# Side-chain swaps in a nanobody against Crh

The target is the HPr-like protein Crh from Priestia: MLIKRIMVQLPGGLQARHTALFVHKAFSFKSNILLAKDGKSANAKYIMKVMELAVKEGDEITLLTGGIDEHAAVRTLEEFLLTKHR

The starting nanobody, numbered sequentially along its chain: EVQLLESGGGEVQPGGSLRLSCAASGFTLSTSITSWYRQAPGKQREWVSYIVQDGTTMYAESVKGRFTISRDNAKNTLYLQMSSLRAEDTAVYYCAKYTLSPSVTIVTPSNAVWGQGTLVTVKP

In silico complex, binder last:
């Protein structure tokens, strides 16, 4: 299991379109993935739960990954969240 | 000092059930991320399940639907209820505590606090 703290740099954060892209990327991994903000968490493979976190640009979030591809999952999802141009 | 003590391991028949306990001291379970791992003979230690501060749980696919992680905050004890046990579940089971601090951006198994482990043997 990996735990990574990330400051979101994605313009507009996880809005509707960005949430759909994020969840799509999360689904490509076999690992279980949890996204946490401000003491609340969501399974990163469930779009409505991720939307409910209301992740914004400049928010600090935590990714938790567990599984055979956990390193690739953290890397890919972190790269998405740190993208400054979308 | 942070300490974790696993118990409840033993021998069990296939299809059987077992409950593991992890007594925690030196920290409060409900304010930490805690997990179960297992290590089968000759294999790498693998993640089994975790529970986070808000009580959300996640499971490895190999155990989903058979294992349940829980905690008793009054006893400061983490549990793993195992059912429908199979030969491939034979392993030493460890509990682990993960701590995030402001100065740490990534936490791995090498940064966790580990218990001593408890052996679970599912007979062939």
């Amino acid at each position: 299991m990996l735990i990574k703290r990330i400051m979101v740099q994605l313009p507009g954060g996880l809005q509707a379109r960005h949430t759909a892209l994020f969840v799509h990327k999360a689904f490509s991994f076999k690992s279980n993935i949890l996204l946490a903000k401000d003491g609340k968490s969501a399974n990163a493979k469930y779009i409505m739960k991720v939307m409910e976190l209301a992740v914004k640009e400049g928010d600090e979030i935590t990714l938790l990954t567990g599984g055979i591809d956990e390193h690739a999952a953290v890397r890919t999802l972190e790269e998405f969240l740190l993208t400054k141009h979308r | 000092e942070v300490q974790l003590l696993e118990s409840g391991g033993g021998e069990v028949q296939p299809g059987g059930s077992l409950r593991l306990s992890c007594a925690a001291s030196g920290f409060t379970l409900s304010t930490s991320i805690t997990s179960w791992y297992r290590q089968a003979p000759g294999k790498q230690r693998e993640w089994v399940s975790y529970i986070v501060q808000d009580g959300t749980t996640m499971y490895a696919e190999s155990v989903k639907g058979r294992f349940t992680i829980s905690r008793d905050n009054a006893k400061n004890t983490l549990y793993l209820q195992m059912s429908s046990l199979r030969a491939e579940d034979t392993a030493v089971y460890y509990c682990a505590k993960y701590t995030l601090s402001p100065s740490v951006t990534i936490v791995t198994p090498s940064n966790a606090v580990w218990g001593q482990g408890t052996l679970v043997t599912v007979k062939p």

Every structure and binding outcome here is a computed prediction, not a measurement.

## The three CDR loops

Problem. The first mutant carries I33V and I106L. The nanobody's Ile33, in CDR1, touches Crh Ile3 and Leu64, while its Ile106, in CDR3, meets Crh Lys4. Is the mutant a worse binder than the starting nanobody?

Solution. No, it is predicted to bind better and becomes the parent sequence. Both residues keep their partners, so the contacts do not explain the gain.

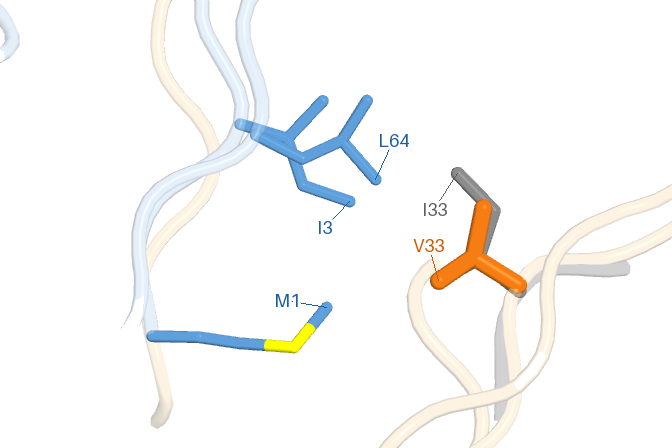
I33V beside Crh Met1, Ile3 and Leu64, with the old side chain gray, the new one orange and target residues blue. These views use one predicted model apiece and draw its polar contacts as dashes; a bond that most other predictions lack is treated as absent in the text.

Problem. Tyr50 in CDR2 lies against Crh Met1, Leu34 and Leu64. In CDR3, the Ser101 backbone hydrogen-bonds to Crh Arg5, which Ser103 only grazes. Do Y50M, S101R and S103R damage the interface?

Solution. No, they likely benefit binding, and all three join the parent sequence. The swapped positions keep their contacts, and nanobody Met58 now reaches Crh Leu34. Flexible methionine may suit this hydrophobic patch, though the arginines could also contribute.

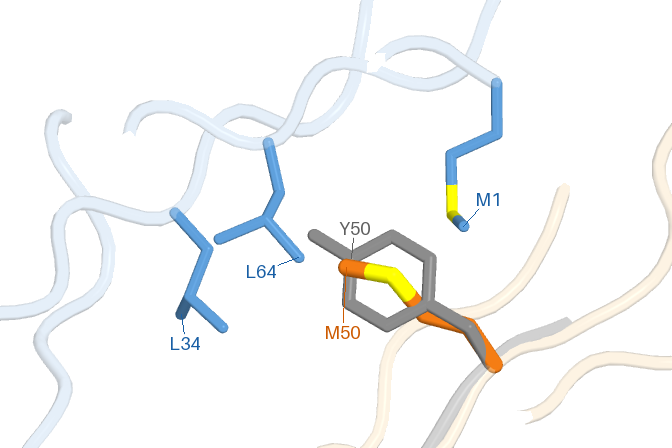
Y50M with Crh Met1, Leu34 and Leu64.

Problem. Thr108 in CDR3 rests against Crh Leu2. Is T108V harmful or helpful to the complex?

Solution. Neither; the prediction is roughly neutral, and the parent sequence stays. The similarly shaped valine keeps the contact, suggesting that the hydroxyl adds little.

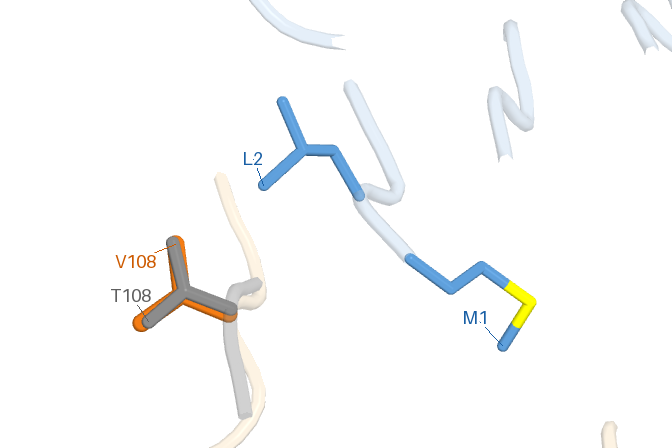
T108V with Crh Met1 and Leu2.

Problem. Nanobody Met50 touches Crh Met1, Leu34 and Leu64. Leu100 in CDR3 touches Crh Ile3 and Arg5, hydrogen-bonding to the latter through its backbone. Is binding worse after M50Y and L100I?

Solution. Yes, it is modelled as worse, and neither swap is kept. Ile100 keeps its packing but loses the hydrogen bond, and nanobody Met58 leaves Crh Leu34. Either loss could matter.

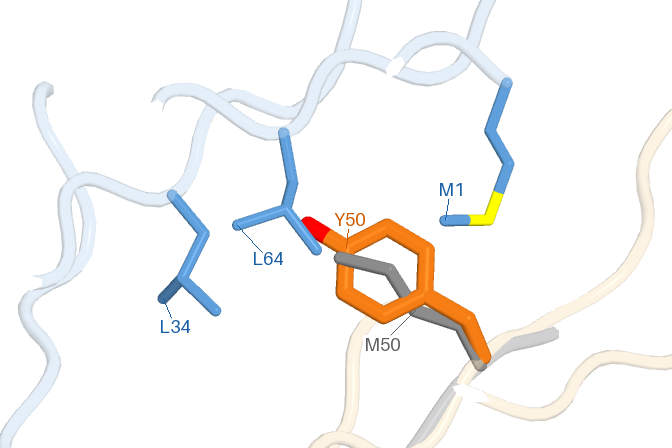
M50Y with Crh Met1, Leu34 and Leu64.

## CDR3 along Crh's first strand

Problem. Nanobody Thr105 pairs backbone to backbone with Crh Arg5. Does T105F damage the interface?

Solution. Yes, binding likely suffers, so threonine stays. Phenylalanine keeps the pairing and leans on Crh Arg5, while nanobody Tyr98 loses its hydrogen bond to the Crh Met1 backbone. A bulky ring may shift how the loop sits.

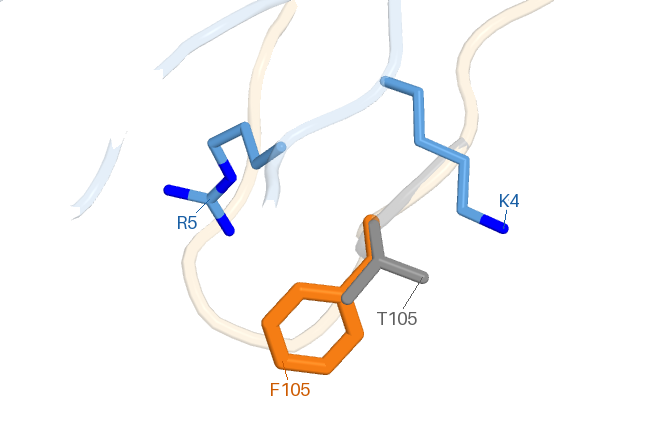
T105F with Crh Lys4 and Arg5.

Problem. T105Y puts tyrosine at the same position, opposite Crh Arg5. Is it harmful or helpful?

Solution. Harmful in the prediction, and it is dropped. The contacts change just as with phenylalanine, which points to the aromatic ring as the difficulty, with or without a hydroxyl.

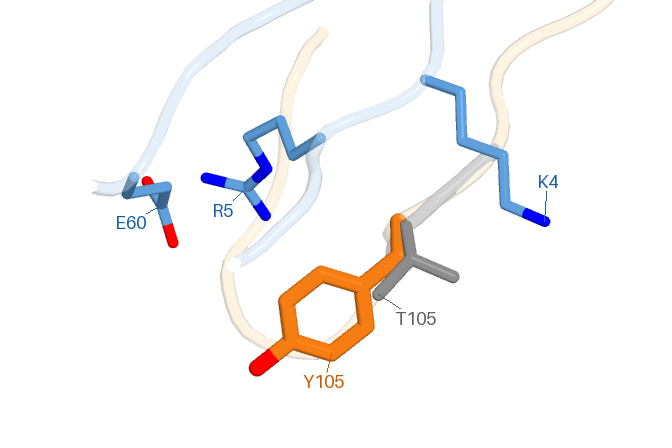
T105Y with Crh Lys4, Arg5 and Glu60.

## CDR2 and CDR3 across the sheet

Problem. Thr56 in CDR2 touches Crh Leu34 and hydrogen-bonds to Crh Ser41. In CDR3, Tyr98 bonds to Crh Met1 and covers it and Ile3, while Leu106 meets Crh Lys4. Is the nanobody a worse binder after T56S, Y98V and L106D?

Solution. Yes, it is predicted to be far worse and is discarded. No reliable bound arrangement emerges, so its contacts cannot be read. All three swaps remove nonpolar surface, a plausible shared cause.

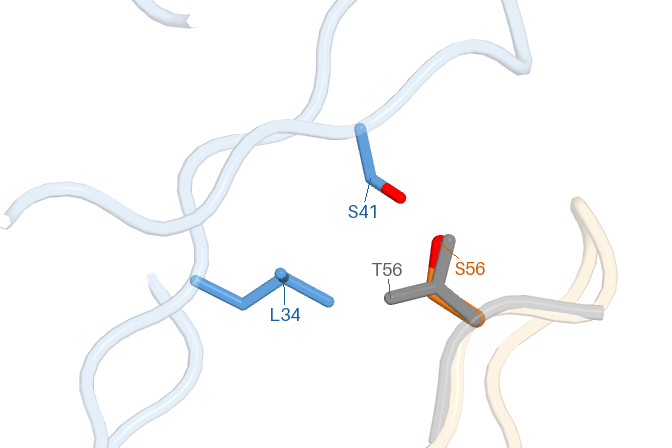
T56S laid onto the parent sequence's pose, with Crh Leu34 and Ser41.

Problem. Tyr59 in CDR2 hydrogen-bonds through its backbone to Crh Asn32. Does Y59N damage the interface?

Solution. No, binding likely holds, though the swap is not adopted. The backbone bond survives without the ring. Nanobody Tyr98 again loses its bond to Crh Met1, so that loss alone probably does not explain the aromatic mutants at 105.

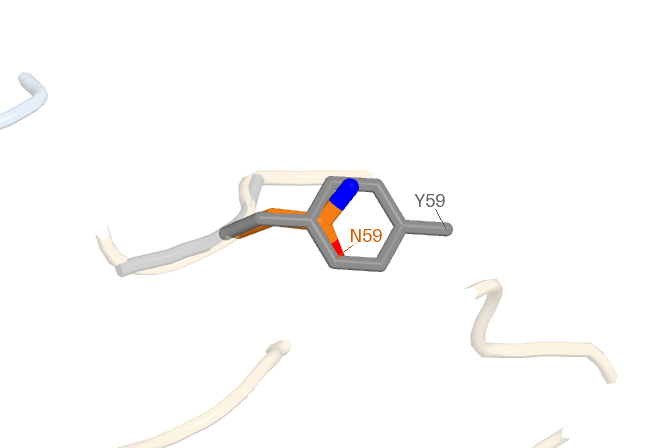
Y59N, with no Crh residue near enough to draw.

Problem. Nanobody Arg103 grazes Crh Arg5, while Thr105 and Val107 pair with the backbones of Crh Arg5 and Ile3, respectively. Are R103S, T105P and V107L together harmful or helpful?

Solution. Harmful, as computed, and none is kept. Both pairings persist and Leu107 adds packing against Crh Ile3, but Ser103 has no stable contact and nanobody Val104 loses its backbone bond to Crh Arg5. Proline may constrain the loop, although this mutant cannot single it out.

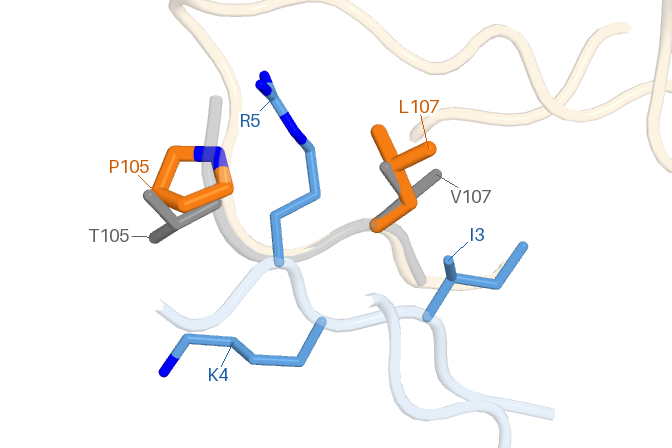
V107L and T105P with Crh Ile3, Lys4 and Arg5.

Problem. Nanobody Thr56 contacts Crh Leu34 and Ser41, and nanobody Leu106 lies along Crh Lys4. Is binding worse after T56L and L106W?

Solution. Yes, it is expected to be worse, and the parent sequence stands. Trp106 additionally reaches Crh Val74, but Leu56, lacking a hydroxyl, gives up the bond to Crh Ser41. That loss or tryptophan's bulk could be responsible.

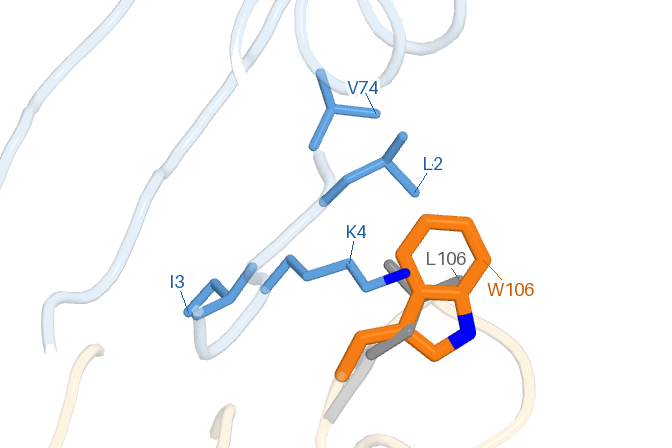
L106W with Crh Leu2, Ile3, Lys4 and Val74.

Problem. Val52 in CDR2 touches only Crh Leu34. Does V52Y damage the interface?

Solution. No, it likely benefits binding, and it enters the parent sequence. Tyrosine spans Crh Leu34, Ala36, Gly39, Ser41 and Leu64. Nanobody Asp54 gains contact with Crh Lys40, while nanobody Met50 gives up Crh Leu34. The ring probably fills space over the small target residues that valine cannot reach.

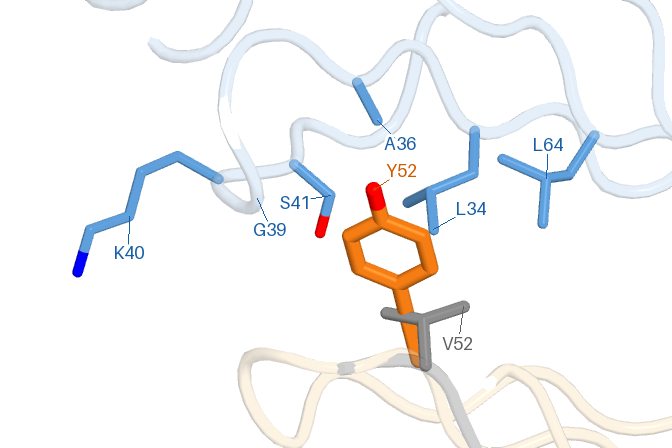
V52Y with Crh Leu34, Ala36, Gly39, Lys40, Ser41 and Leu64.

## Around Crh's N-terminal residues

Problem. Nanobody Leu100 touches Crh Ile3 and Arg5, and the backbone of nanobody Val104 bonds to that arginine. Are L100I and V104I harmful or helpful?

Solution. Neither; predicted binding is about the same, and they are not kept. Ile104 retains its bond, while Ile100 loses Crh Ile3 and nanobody Tyr98 loses its bond to Crh Met1. Both losses appear tolerable here.

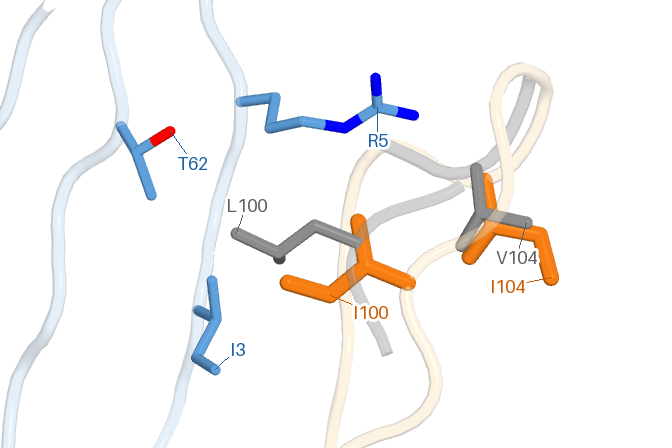
L100I and V104I with Crh Ile3, Arg5 and Thr62.

Problem. In CDR3, Tyr98 engages Crh Met1 and Ile3, Leu106 meets Crh Lys4, and Pro109 brushes Crh Met1. Is binding worse after Y98V, L106D and P109V?

Solution. Yes, it is modelled as worse, and the mutant is dropped. Val98 reaches only Crh Ile3, and the other two have no lasting contacts. In the framework, Tyr37 loses its bond to the Crh Met1 backbone and Trp47 leaves Crh Asn32. Aspartate finds no steady salt bridge with the lysine, and reduced nonpolar packing may loosen the whole site.

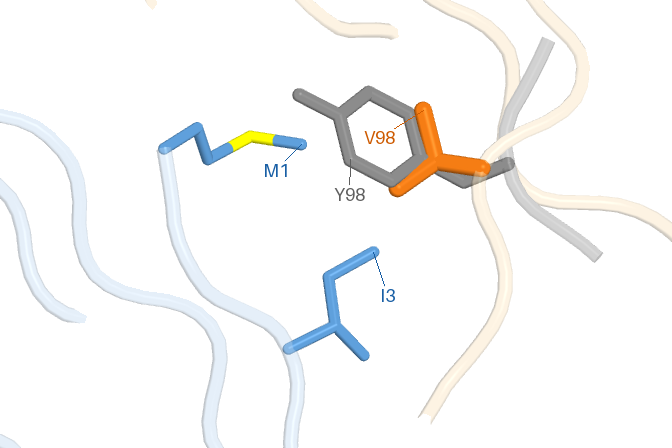
Y98V with Crh Met1 and Ile3.

Problem. Ser35 in CDR1 scarcely reaches Crh Met1, while nanobody Tyr59 and Thr105 make backbone bonds to Crh Asn32 and Arg5. Do S35M, Y59H and T105Q damage the interface?

Solution. No, binding likely holds, and the parent sequence is unchanged. Both bonds remain. Met35 settles against Crh Met1, Gln105 against Crh Arg5 and nanobody Met58 against Crh Asn43, while nanobody Thr56 leaves Crh Leu34. Flexible glutamine may fit where rings do not, unless the other swaps mask a cost.

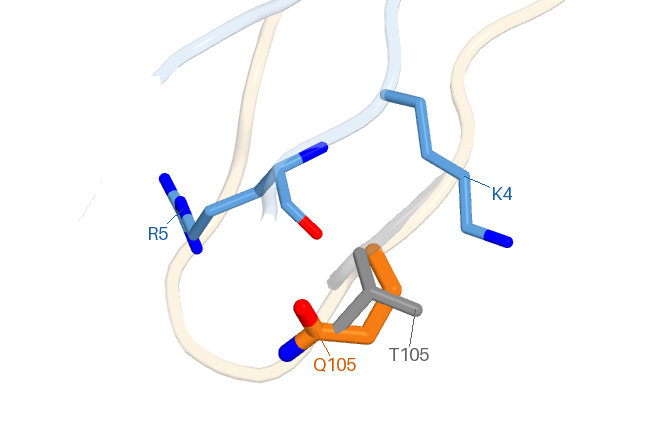
T105Q with Crh Lys4 and Arg5.

Problem. Nanobody Leu106 rests on Crh Lys4. Is L106M harmful or helpful?

Solution. Neither; it is computed to be roughly neutral, and leucine stays. Methionine also reaches Crh Leu2, to no evident benefit. Either side chain seems adequate beside lysine's hydrocarbon stem.

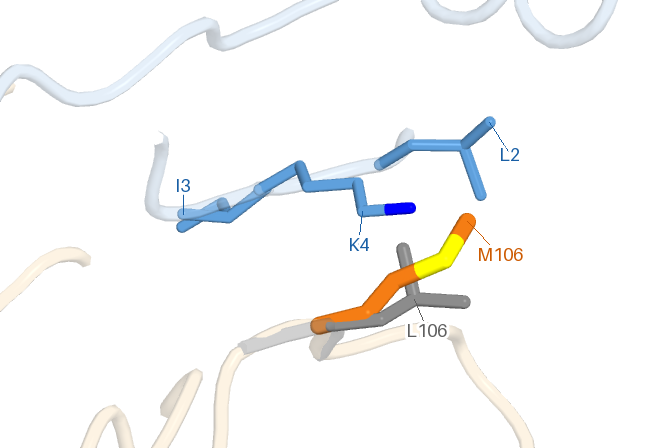
L106M with Crh Leu2, Ile3 and Lys4.

Problem. Nanobody Arg103 makes only glancing contact with Crh Arg5. Is binding worse after R103G?

Solution. No, it is predicted to be about the same, and the swap is not carried forward. The glancing contact remains, though nanobody Pro102 loses a backbone bond to Crh Arg5. The side chain at 103 appears dispensable.

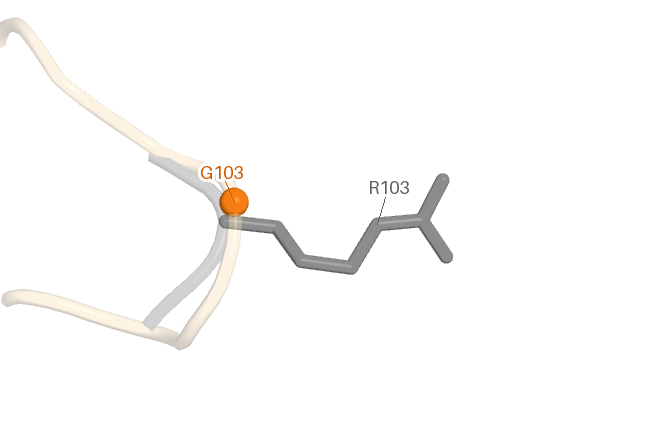
R103G, with no Crh residue close enough to show.

Problem. Nanobody Tyr59 and Thr105 bond through their backbones to Crh Asn32 and Arg5, and nanobody Tyr98 engages Crh Met1 and Ile3. Do Y59R, Y98E and T105I damage the interface?

Solution. Yes, binding likely suffers greatly, and all are discarded. Each position loses its hydrogen bond, though Glu98 still touches both partners. Nanobody Tyr37 and Arg101 lose their bonds too, and Trp47 leaves Crh Asn32. A charge against nonpolar Met1 and Ile3 may be costly, but its share cannot be separated.

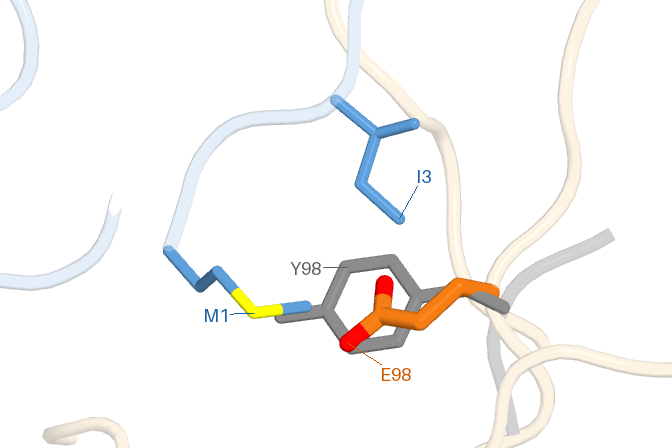
Y98E with Crh Met1 and Ile3.

Problem. With Tyr52 present, nanobody Met50 touches only Crh Met1, and nanobody Leu100 touches Crh Ile3 and Arg5. Are M50Y and L100I harmful or helpful in this setting?

Solution. Harmful again by prediction, and not kept. Tyr50 adds Crh Leu34 and Leu64, but nanobody Thr56 loses Crh Leu34 and Ile100 loses Crh Ile3. Since L100I is tolerated alongside V104I, crowding by Tyr50 is the likelier, though unproven, cause.

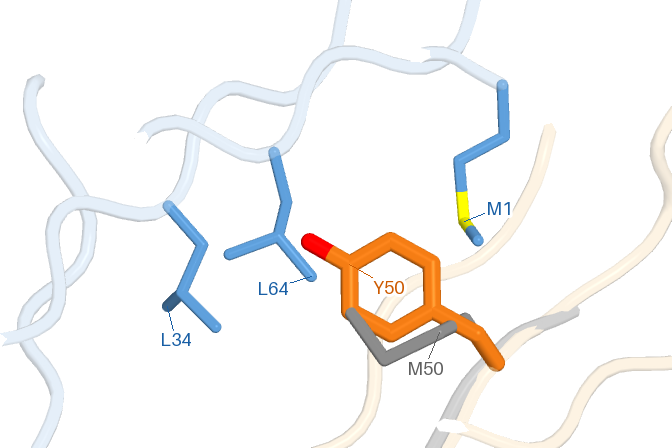
M50Y beside Crh Met1, Leu34 and Leu64.

## What Crh wants from a binder

The best design carries I33V, Y50M, V52Y, S101R, S103R and I106L, and is predicted to bind far better than the start: EVQLLESGGGEVQPGGSLRLSCAASGFTLSTSVTSWYRQAPGKQREWVSMIYQDGTTMYAESVKGRFTISRDNAKNTLYLQMSSLRAEDTAVYYCAKYTLRPRVTLVTPSNAVWGQGTLVTVKP

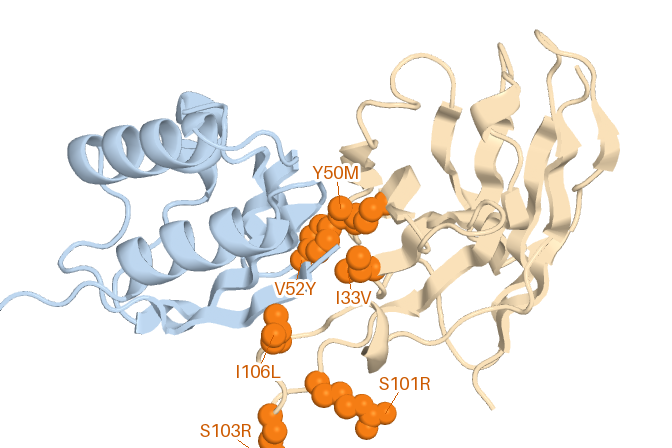
The final complex, with Crh pale blue, the nanobody pale orange and side chains changed from the start as orange spheres.

The predictions favor hydrophobic cover over Crh Met1, Ile3, Leu34 and Leu64. On the nanobody, Tyr52 is the one gain traced to a single swap, while Val33 and Met50 arrive in favorable combinations. Every mutant replacing Tyr98 fares worse, though always with other swaps. Framework Tyr37 and Trp47 help hold Crh Met1, and polar Asp54 and Thr56 in CDR2 hydrogen-bond to Crh Ser41.

Along Crh's first strand, the predictions favor backbone pairing through nanobody Thr105 and Val107, with leucine or methionine at 106. Nanobody positions 59, 103 and 108 tolerate the single swaps tried. The predictions argue against aromatic rings at 105 and, less directly, against tyrosine at 50, leucine at 56, valine or glutamate at 98, and aspartate or tryptophan at 106. Extra contacts alone do not ensure better predicted binding.